The target is an Ada metal-binding domain-containing protein from Bacteroidales, possibly a single domain of it.

Target sequence: MDEKEKIQAILNRDSQYDGVFWYGVKSTGIVCKPSCSAKIPLLKNIELFDNVEDALKNLFKLIYIR

Starting antibody Fv, with heavy (H:) and light (L:) chains each numbered sequentially: VH: QVQLVQSGAEVKKPGSSVKVSCKASGGSISYDIISWVRQAPGQGLEWMGWIVIKYDAENYAQKFQGRVIITADESSNTAYMELNSLKSEDTAVYYCAKFAYLYDPYGYYTLGDFLDIWGQGTMVTVSS VL: DIVLTQTPLSLPVSLGDQASISCRSSQSLVDSDGDNVLHWYLQKPGQSPKLLIYKASNRASGVPDRFSGSGSGTDFTLKISRVEAEDLGVYFCSQGLQSPRVTFGAGTKLELK

In silico complex, binder last:
Amino acid sequence: MDEKEKIQAILNRDSQYDGVFWYGVKSTGIVCKPSCSAKIPLLKNIELFDNVEDALKNLFKLIYIR
Amino acid sequence: QVQLVQSGAEVKKPGSSVKVSCKASGGSISYDIISWVRQAPGQGLEWMGWIVIKYDAENYAQKFQGRVIITADESSNTAYMELNSLKSEDTAVYYCAKFAYLYDPYGYYTLGDFLDIWGQGTMVTVSS
Amino acid sequence: DIVLTQTPLSLPVSLGDQASISCRSSQSLVDSDGDNVLHWYLQKPGQSPKLLIYKASNRASGVPDRFSGSGSGTDFTLKISRVEAEDLGVYFCSQGLQSPRVTFGAGTKLELK
Repeated sequence: MDEKEKIQAILNRDSQYDGVFWYGVKSTGIVCKPSCSAKIPLLKNIELFDNVEDALKNLFKLIYIR
Repeated sequence: QVQLVQSGAEVKKPGSSVKVSCKASGGSISYDIISWVRQAPGQGLEWMGWIVIKYDAENYAQKFQGRVIITADESSNTAYMELNSLKSEDTAVYYCAKFAYLYDPYGYYTLGDFLDIWGQGTMVTVSS
Repeated sequence: DIVLTQTPLSLPVSLGDQASISCRSSQSLVDSDGDNVLHWYLQKPGQSPKLLIYKASNRASGVPDRFSGSGSGTDFTLKISRVEAEDLGVYFCSQGLQSPRVTFGAGTKLELK
């Protein structure tokens, strides 16, 4: 999936892509699947990950920096 | 503060197309979600679709799928809405609008789930 | 699809009256943070809509305190304690639970008797 497709999946909360990629919200340290029902994040604060392990490592580090 | 300025009123024949522009000033809208909403005379508000300019990522309301094309030009800070195969019932004021950012108690900004900045509207009249 | 039903569709008033407008949702509008994602807009004649109330009860910047929003879940109310001439227009409720998709109620026209 390219960035456009991932952003569309996030904003549409498309569960067909759950387990295909994850997104992290840098400001909160939360890792979400595409169908996450959370508030719309500030898009400049999103980071995209193809596997949950990389997402958790990156966002775990951000949480501790708080 | 960002302001959204739309192109001028248009008179169109049935079967033709219209393209309305929405230019932002006072700040970049590259990461914003820009929505298009229309209002027929004396009627309510009807959501048409959205675009994120930075990613050229768009989505359409089912009613308009296949007739509407929402595009953007990041370098000119402008979004566009094109509606094809115009009918008399497409006579409406067309608005662009952007979502607010809200400051939460923990010091983070999130998108506010509502449209706080609206363009002035573009009247499109479709008549034979 | 979430359906928003506004009542009344037309609300004739005299200046200085209290006014009350209802918005009912086909589904709960409570998000995962516990917020009620129901918003109110005012569209004055010849103008674009302007945000009035966000998240059920929060006044937007510059909105007079005679405007108040209340309710939770599926039932929401906008009240105007003393109607002024500048308050005339059409009031729309909107849900943002499915943002960036937006759903609007049909509108309530506040007009002079």

All structures and effects here are computed predictions, and none has been measured.

## Mutant 1: CDR-H2 at the helix

H:A57 rests against I7 in the target's first helix. What does H:A57->V do there?

The mutant badly underperforms in silico, so the starting design remains the current lead. Valine touches the target's K4, I7 and Q8, but H:I33 loses L11 and H:E58 loses its salt bridge to K4. The branched side chain probably crowds a tight spot.

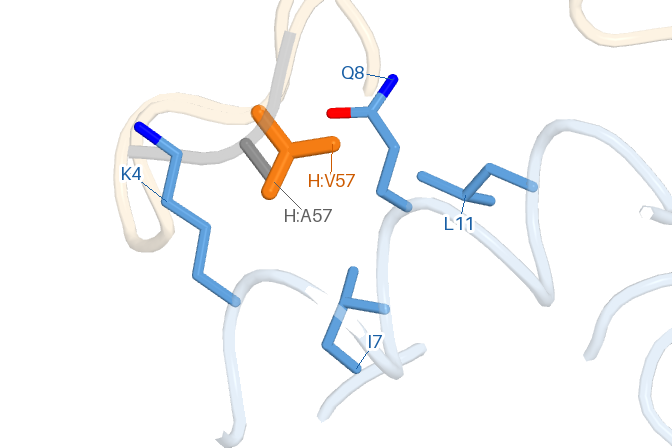
H:A57->V beside target K4, I7, Q8 and L11, with the old side chain gray, the new one orange and the target blue. These views use one predicted model apiece and draw its polar contacts as dashes; the text counts only contacts that most of the models share.

## Mutant 2: CDR-H1 and CDR-H3

H:I33 contacts target L11, H:Y109 lies against L42, and H:Y106 has no lasting partner. How does H:I33->V/H:Y106->R/H:Y109->P fare?

Predicted binding is stronger, and this becomes the current lead. H:P109 keeps L42 and adds a backbone-to-backbone hydrogen bond with it, while H:V33 only grazes L11 and H:R106 brushes I30. Proline may steady the loop, though the three replacements share the credit.

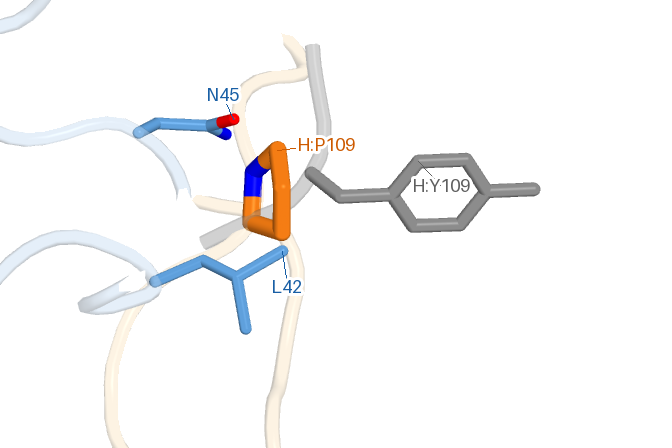
H:Y109->P with target L42 and N45.

## Mutant 3: A larger ring

H:Y55 covers target E3 and I7. Does H:Y55->W make a difference?

The calculation finds essentially none, and the replacement is not kept. Tryptophan retains both contacts, hydrogen-bonds to E3 and reaches L43. Either aromatic ring seems adequate for this patch.

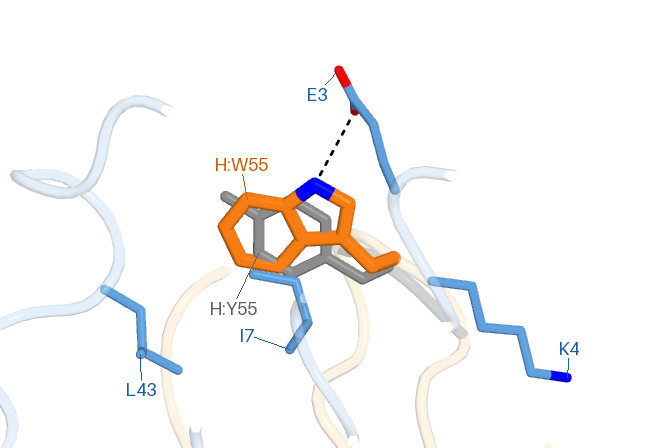
H:Y55->W with target E3, K4, I7 and L43.

## Mutant 4: An acid in CDR-H3

H:L102 has no consistent contact with the target. What follows from H:L102->D?

The predicted effect is positive, making this the current lead. Aspartate only skims target K39, but L:D35 gains a salt bridge to that lysine and L:S32 meets S37, while H:P109 loses its backbone hydrogen bond. Extra negative charge may help settle K39 against the light chain.

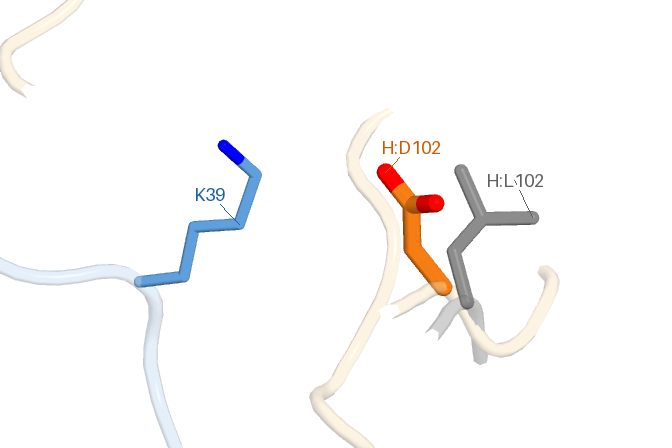
H:L102->D with target K39.

## Mutant 5: Shifting charges

H:Y55 lies over target E3 and I7, H:D56 has a backbone hydrogen bond with K4, and H:Y108 leans on S27 and T28. Where does H:Y55->K/H:D56->G/H:Y108->D land?

It is far inferior by the score and is dropped. H:K55 forms a salt bridge with E3, H:D102 forms one with K39, and H:D108 hydrogen-bonds to S27; H:G56 hardly reaches K4. The polar gains may not repay the loss of two aromatic rings, and glycine could loosen the loop.

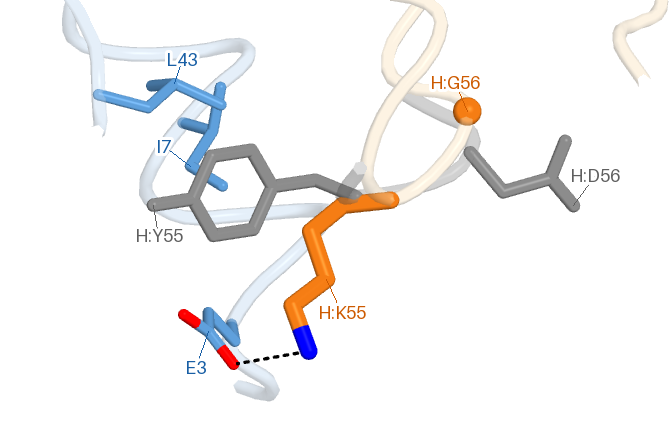
H:Y55->K/H:D56->G with target E3, I7 and L43.

## Mutant 6: Across both chains

H:Y31 contacts target L43 and K44, H:D102 skims K39, L:D35 pairs with K39, and L:P100 touches L11. What comes of H:Y31->F/H:D102->Y/L:D35->R/L:P100->S?

The calculation strongly disfavors it, and the current lead stays. No reliable binding arrangement emerges, so there are no new contacts to interpret. Removing two acids near K39 and introducing an arginine is a plausible cause, but it cannot be separated from the other changes.

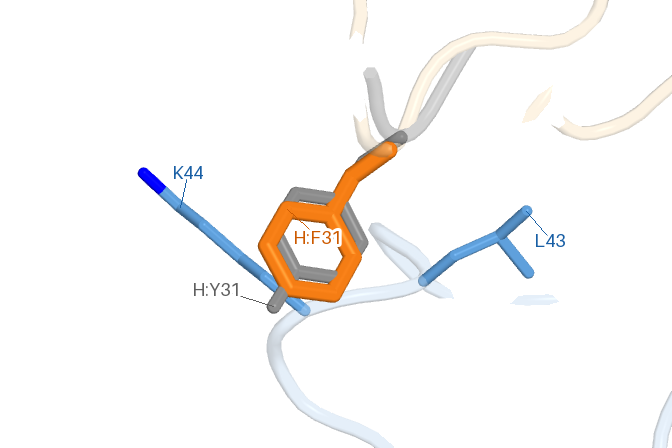
H:Y31->F with target L43 and K44.

## Mutant 7: Contacts and bystanders

H:E58 makes a salt bridge with target K4 and a backbone hydrogen bond with Q8, and H:T110 lies against K39. H:I29 and L:V37 lack regular partners. What is the effect of H:I29->V/H:E58->T/H:T110->V/L:V37->P?

This mutant outperforms the current lead in silico and replaces it. H:T58 preserves the Q8 bond, H:D56 trades its backbone bond with K4 for a salt bridge, and H:A57 gains Q8. H:V110 stays on K39, perhaps suiting the lysine's hydrocarbon stem. H:V29 and L:P37 remain out of contact and could act through loop shape, but no replacement is isolated.

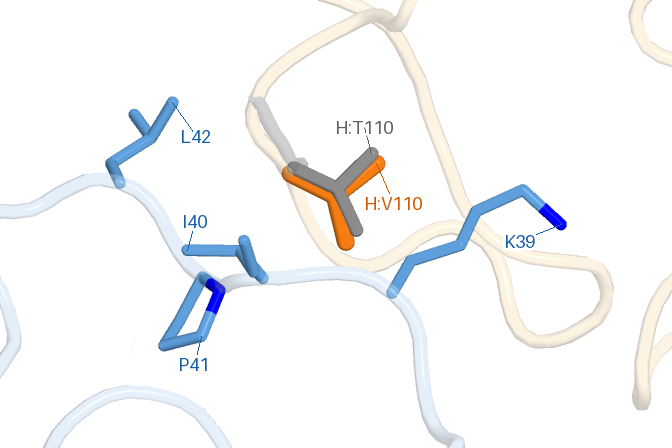
H:T110->V with target K39, I40, P41 and L42.

## Mutant 8: CDR-H2 and CDR-H3

H:W50 contacts target Q8 and L11, H:A57 touches I7 and Q8, H:P109 meets L42, and H:L111 sits against I40 with their backbones hydrogen-bonded. How does H:W50->Y/H:A57->N/H:P109->E/H:L111->I compare?

Predicted binding is much weaker, so none of it is kept. H:Y50 and H:N57 hydrogen-bond to Q8, but H:T58 loses its own bond there. H:I111 keeps the backbone link while its side chain shifts to L42 and L43, and H:E109 puts a charge against nonpolar L42. As with valine earlier, enlarging H:A57 may contribute.

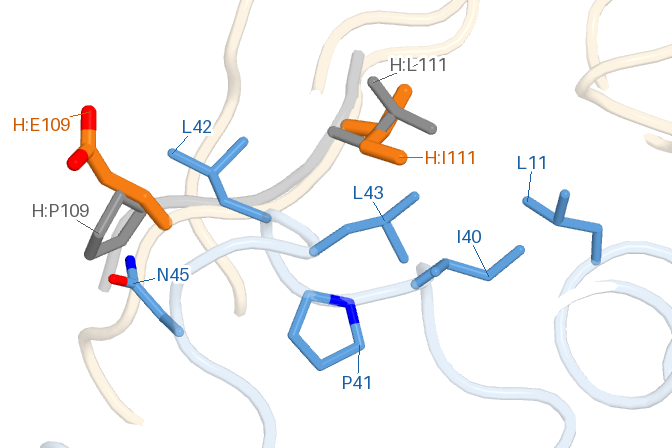
H:L111->I/H:P109->E with target L11, I40, P41, L42, L43 and N45.

## Mutant 9: Returning to tyrosines

H:T58 bonds to target Q8 through its backbone, H:R106 brushes T28 and I30, H:P109 contacts L42, and H:V110 contacts K39. What happens with H:T58->A/H:R106->Y/H:P109->Y/H:V110->T?

The predicted effect is strongly negative, leaving the current lead in place. H:A58 keeps the Q8 bond, H:Y109 and H:T110 keep their partners, and H:Y106 loses touch. Elsewhere, H:D56 gives up its salt bridge and L:K55 ends up near K39. Those like charges suggest a less comfortable fit.

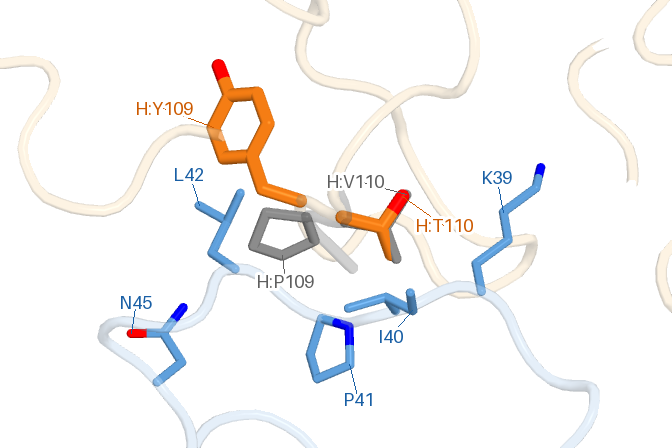
H:V110->T/H:P109->Y with target K39, I40, P41, L42 and N45.

## Mutant 10: CDR-H2 and CDR-L1

H:Y55 covers target E3 and I7, H:D56 pairs with K4, and L:S32 nestles against S37, hydrogen-bonding to its backbone. How is H:Y55->L/H:D56->P/L:S32->R judged?

It falls far below the current lead by the score and is set aside. H:L55 touches E3, K4 and I7, but H:P56 scarcely meets K4 and H:A57 loses I7. L:R32 contacts S37 and A38 without the hydrogen bond. Proline may distort CDR-H2, and the missing ring and bond could add to the cost.

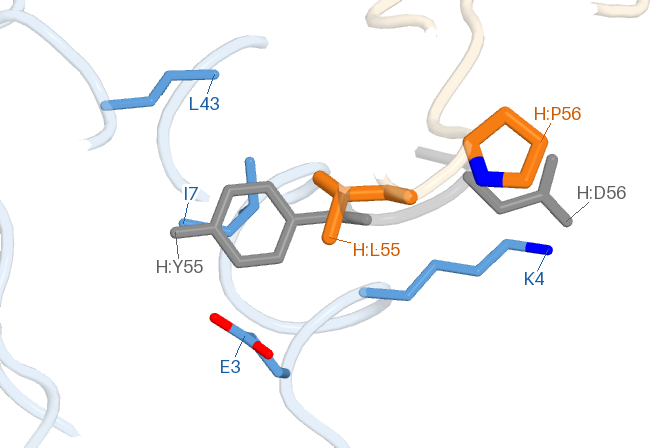
H:Y55->L/H:D56->P with target E3, K4, I7 and L43.

## Mutant 11: CDR-H3 and CDR-L1

H:P109 and H:V110 contact target L42 and K39 respectively, while L:P37 has no stable partner. What does H:P109->Y/H:V110->T/L:P37->S bring?

The calculation disfavors it heavily, and the current lead holds. The new heavy-chain residues keep the same partners, and L:S37 still has none. H:D102 gains a salt bridge to K39, but L:K55 again approaches that lysine and H:Y108 loses S27. A subtly repositioned CDR-H3 may be responsible.

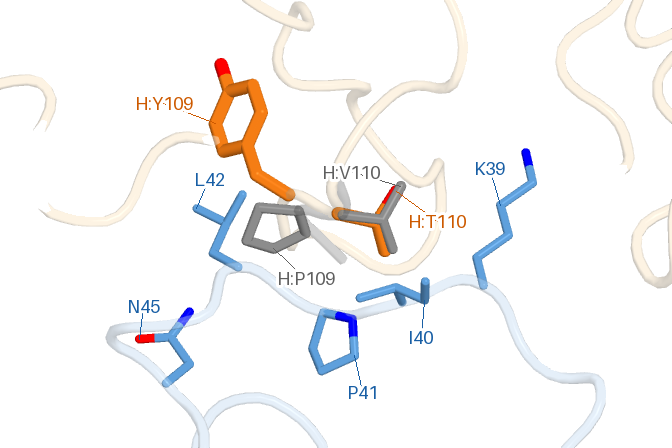
H:V110->T/H:P109->Y with target K39, I40, P41, L42 and N45.

## Mutant 12: Beside N12

H:N59 makes only glancing contact with target N12. What does H:N59->I change?

The mutant underperforms in silico and is not retained. Isoleucine sits more fully against N12, but H:W50 loses Q8. A branched, nonpolar side chain probably suits this polar spot poorly and may disturb the tryptophan.

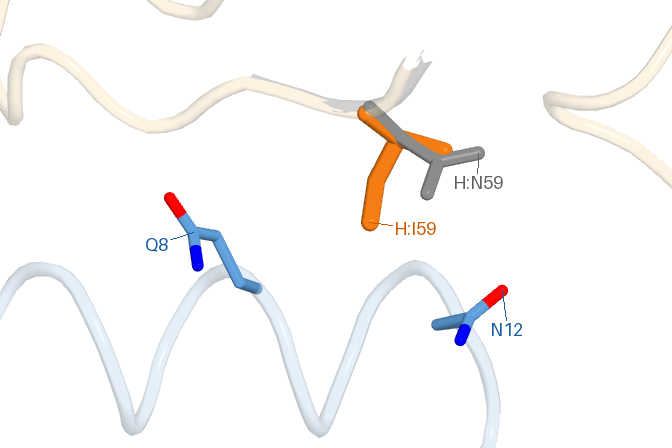
H:N59->I with target Q8 and N12.

## Mutant 13: An amide at K4

H:D56 forms a salt bridge with target K4. How much does H:D56->Q matter?

Predicted binding is about the same, and aspartate stays. Glutamine only brushes K4 and Q8, so the salt bridge appears dispensable, perhaps because water competes for both charges.

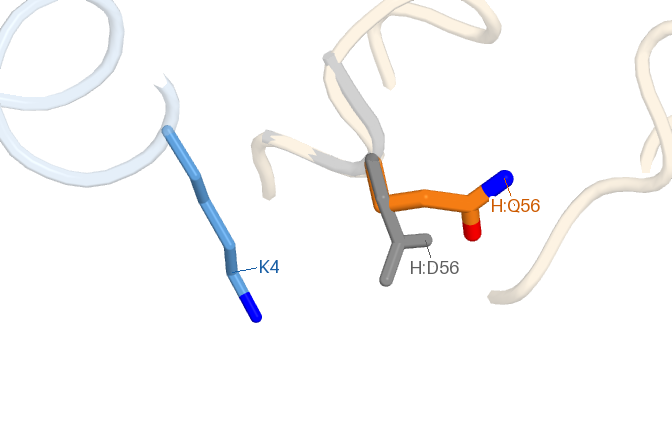
H:D56->Q with target K4.

## Mutant 14: Earlier residues together

H:V29 has no regular target contact, H:R106 grazes T28 and I30, H:P109 meets L42, and H:V110 meets K39. Where does H:V29->I/H:R106->Y/H:P109->Y/H:V110->T lead?

The predicted effect is sharply negative, so the current lead is unchanged. H:I29 and H:Y106 make no lasting contact, H:Y109 keeps L42, H:T110 touches K39 and P41, and L:K55 nears K39 once more. Mutants 9, 11 and 14 all share H:P109->Y/H:V110->T, which implicates that pair without distinguishing its members.

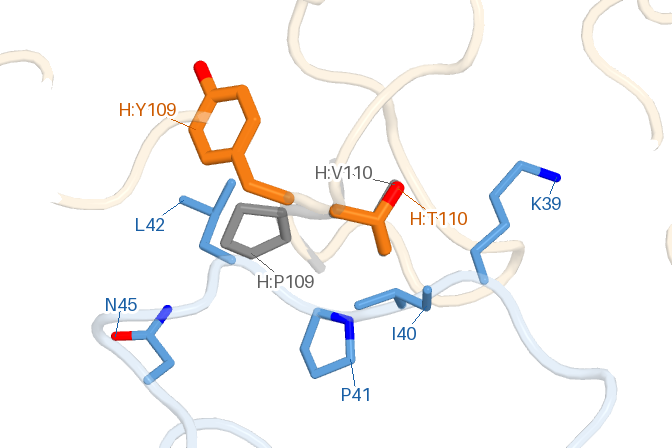
H:V110->T/H:P109->Y with target K39, I40, P41, L42 and N45.

## Mutant 15: Around K39

H:V33 skims target L11 and L43, H:Y108 leans on S27 and T28, H:V110 touches K39, and L:D31 forms a salt bridge with K39. What results from H:V33->L/H:Y108->L/H:V110->R/L:D31->N?

It underperforms by a wide margin in silico and is discarded. H:L33 contacts L11 more fully, but H:L108 and L:N31 keep only faint contact with their partners. H:R110 and L:K55 both bring positive charge close to K39. Repulsion is a likely contributor, despite a new salt bridge from H:D102.

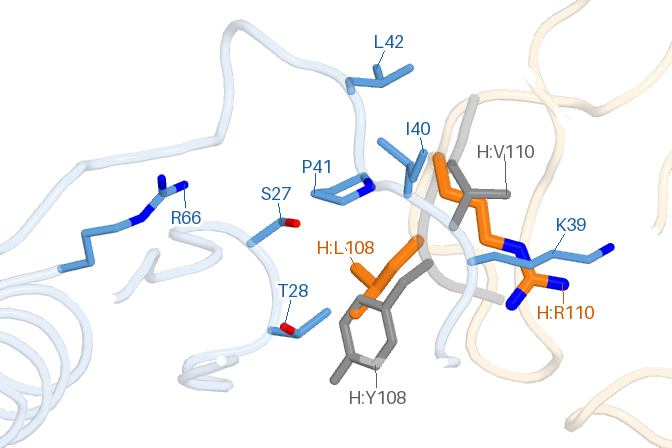
H:V110->R/H:Y108->L with target S27, T28, K39, I40, P41, L42 and R66.

## What the predictions favor

The best design is mutant 7, which also carries the replacements of mutants 2 and 4. Its predicted binding is much stronger than that of the starting design, and its interface is modelled with confidence.

Final sequence: VH: QVQLVQSGAEVKKPGSSVKVSCKASGGSVSYDVISWVRQAPGQGLEWMGWIVIKYDATNYAQKFQGRVIITADESSNTAYMELNSLKSEDTAVYYCAKFAYDYDPRGYPVLGDFLDIWGQGTMVTVSS VL: DIVLTQTPLSLPVSLGDQASISCRSSQSLVDSDGDNPLHWYLQKPGQSPKLLIYKASNRASGVPDRFSGSGSGTDFTLKISRVEAEDLGVYFCSQGLQSPRVTFGAGTKLELK

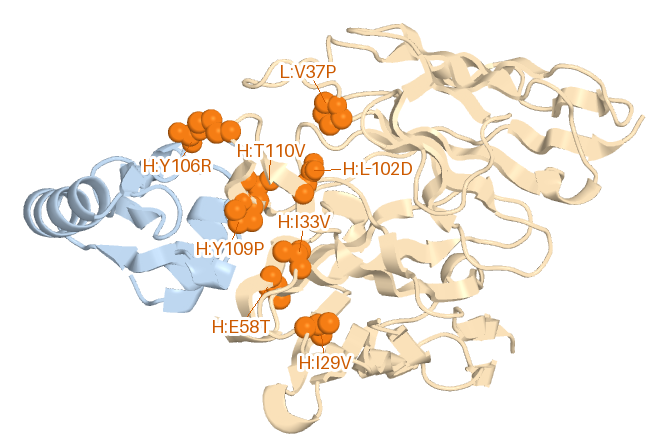
The whole final complex, with the target pale blue, the binder pale orange and side chains that differ from the start as orange spheres.

Along the target's first helix, the predictions favor an aromatic ring at H:55 over E3 and I7, and a small alanine at H:57 against I7 and Q8. H:W50 and L:P100 cover L11, while the backbone of H:T58 bonds to Q8. The charge at H:56 seems optional, whereas bulk at H:57 and isoleucine at H:59 are disfavored.

Around target K39, they favor negative charge: L:D31, L:D33 and L:D35 form salt bridges, and H:D102 helps even as a lone replacement. Added positive charge nearby is best avoided.

Along target K39 to K44, the favored design offers nonpolar surfaces from H:V110, H:L111, H:P109, H:Y101, H:V52 and H:Y31, with a backbone bond from H:L111 to I40. To the side, H:Y108 covers S27 and T28, and L:S32 and L:S99 hydrogen-bond with S37 and R13. Many of these positions were changed only in groups or not at all, so their individual weight is uncertain. Overall, the predictions favor keeping H:P109 with H:V110 and avoiding new contacts that displace existing ones.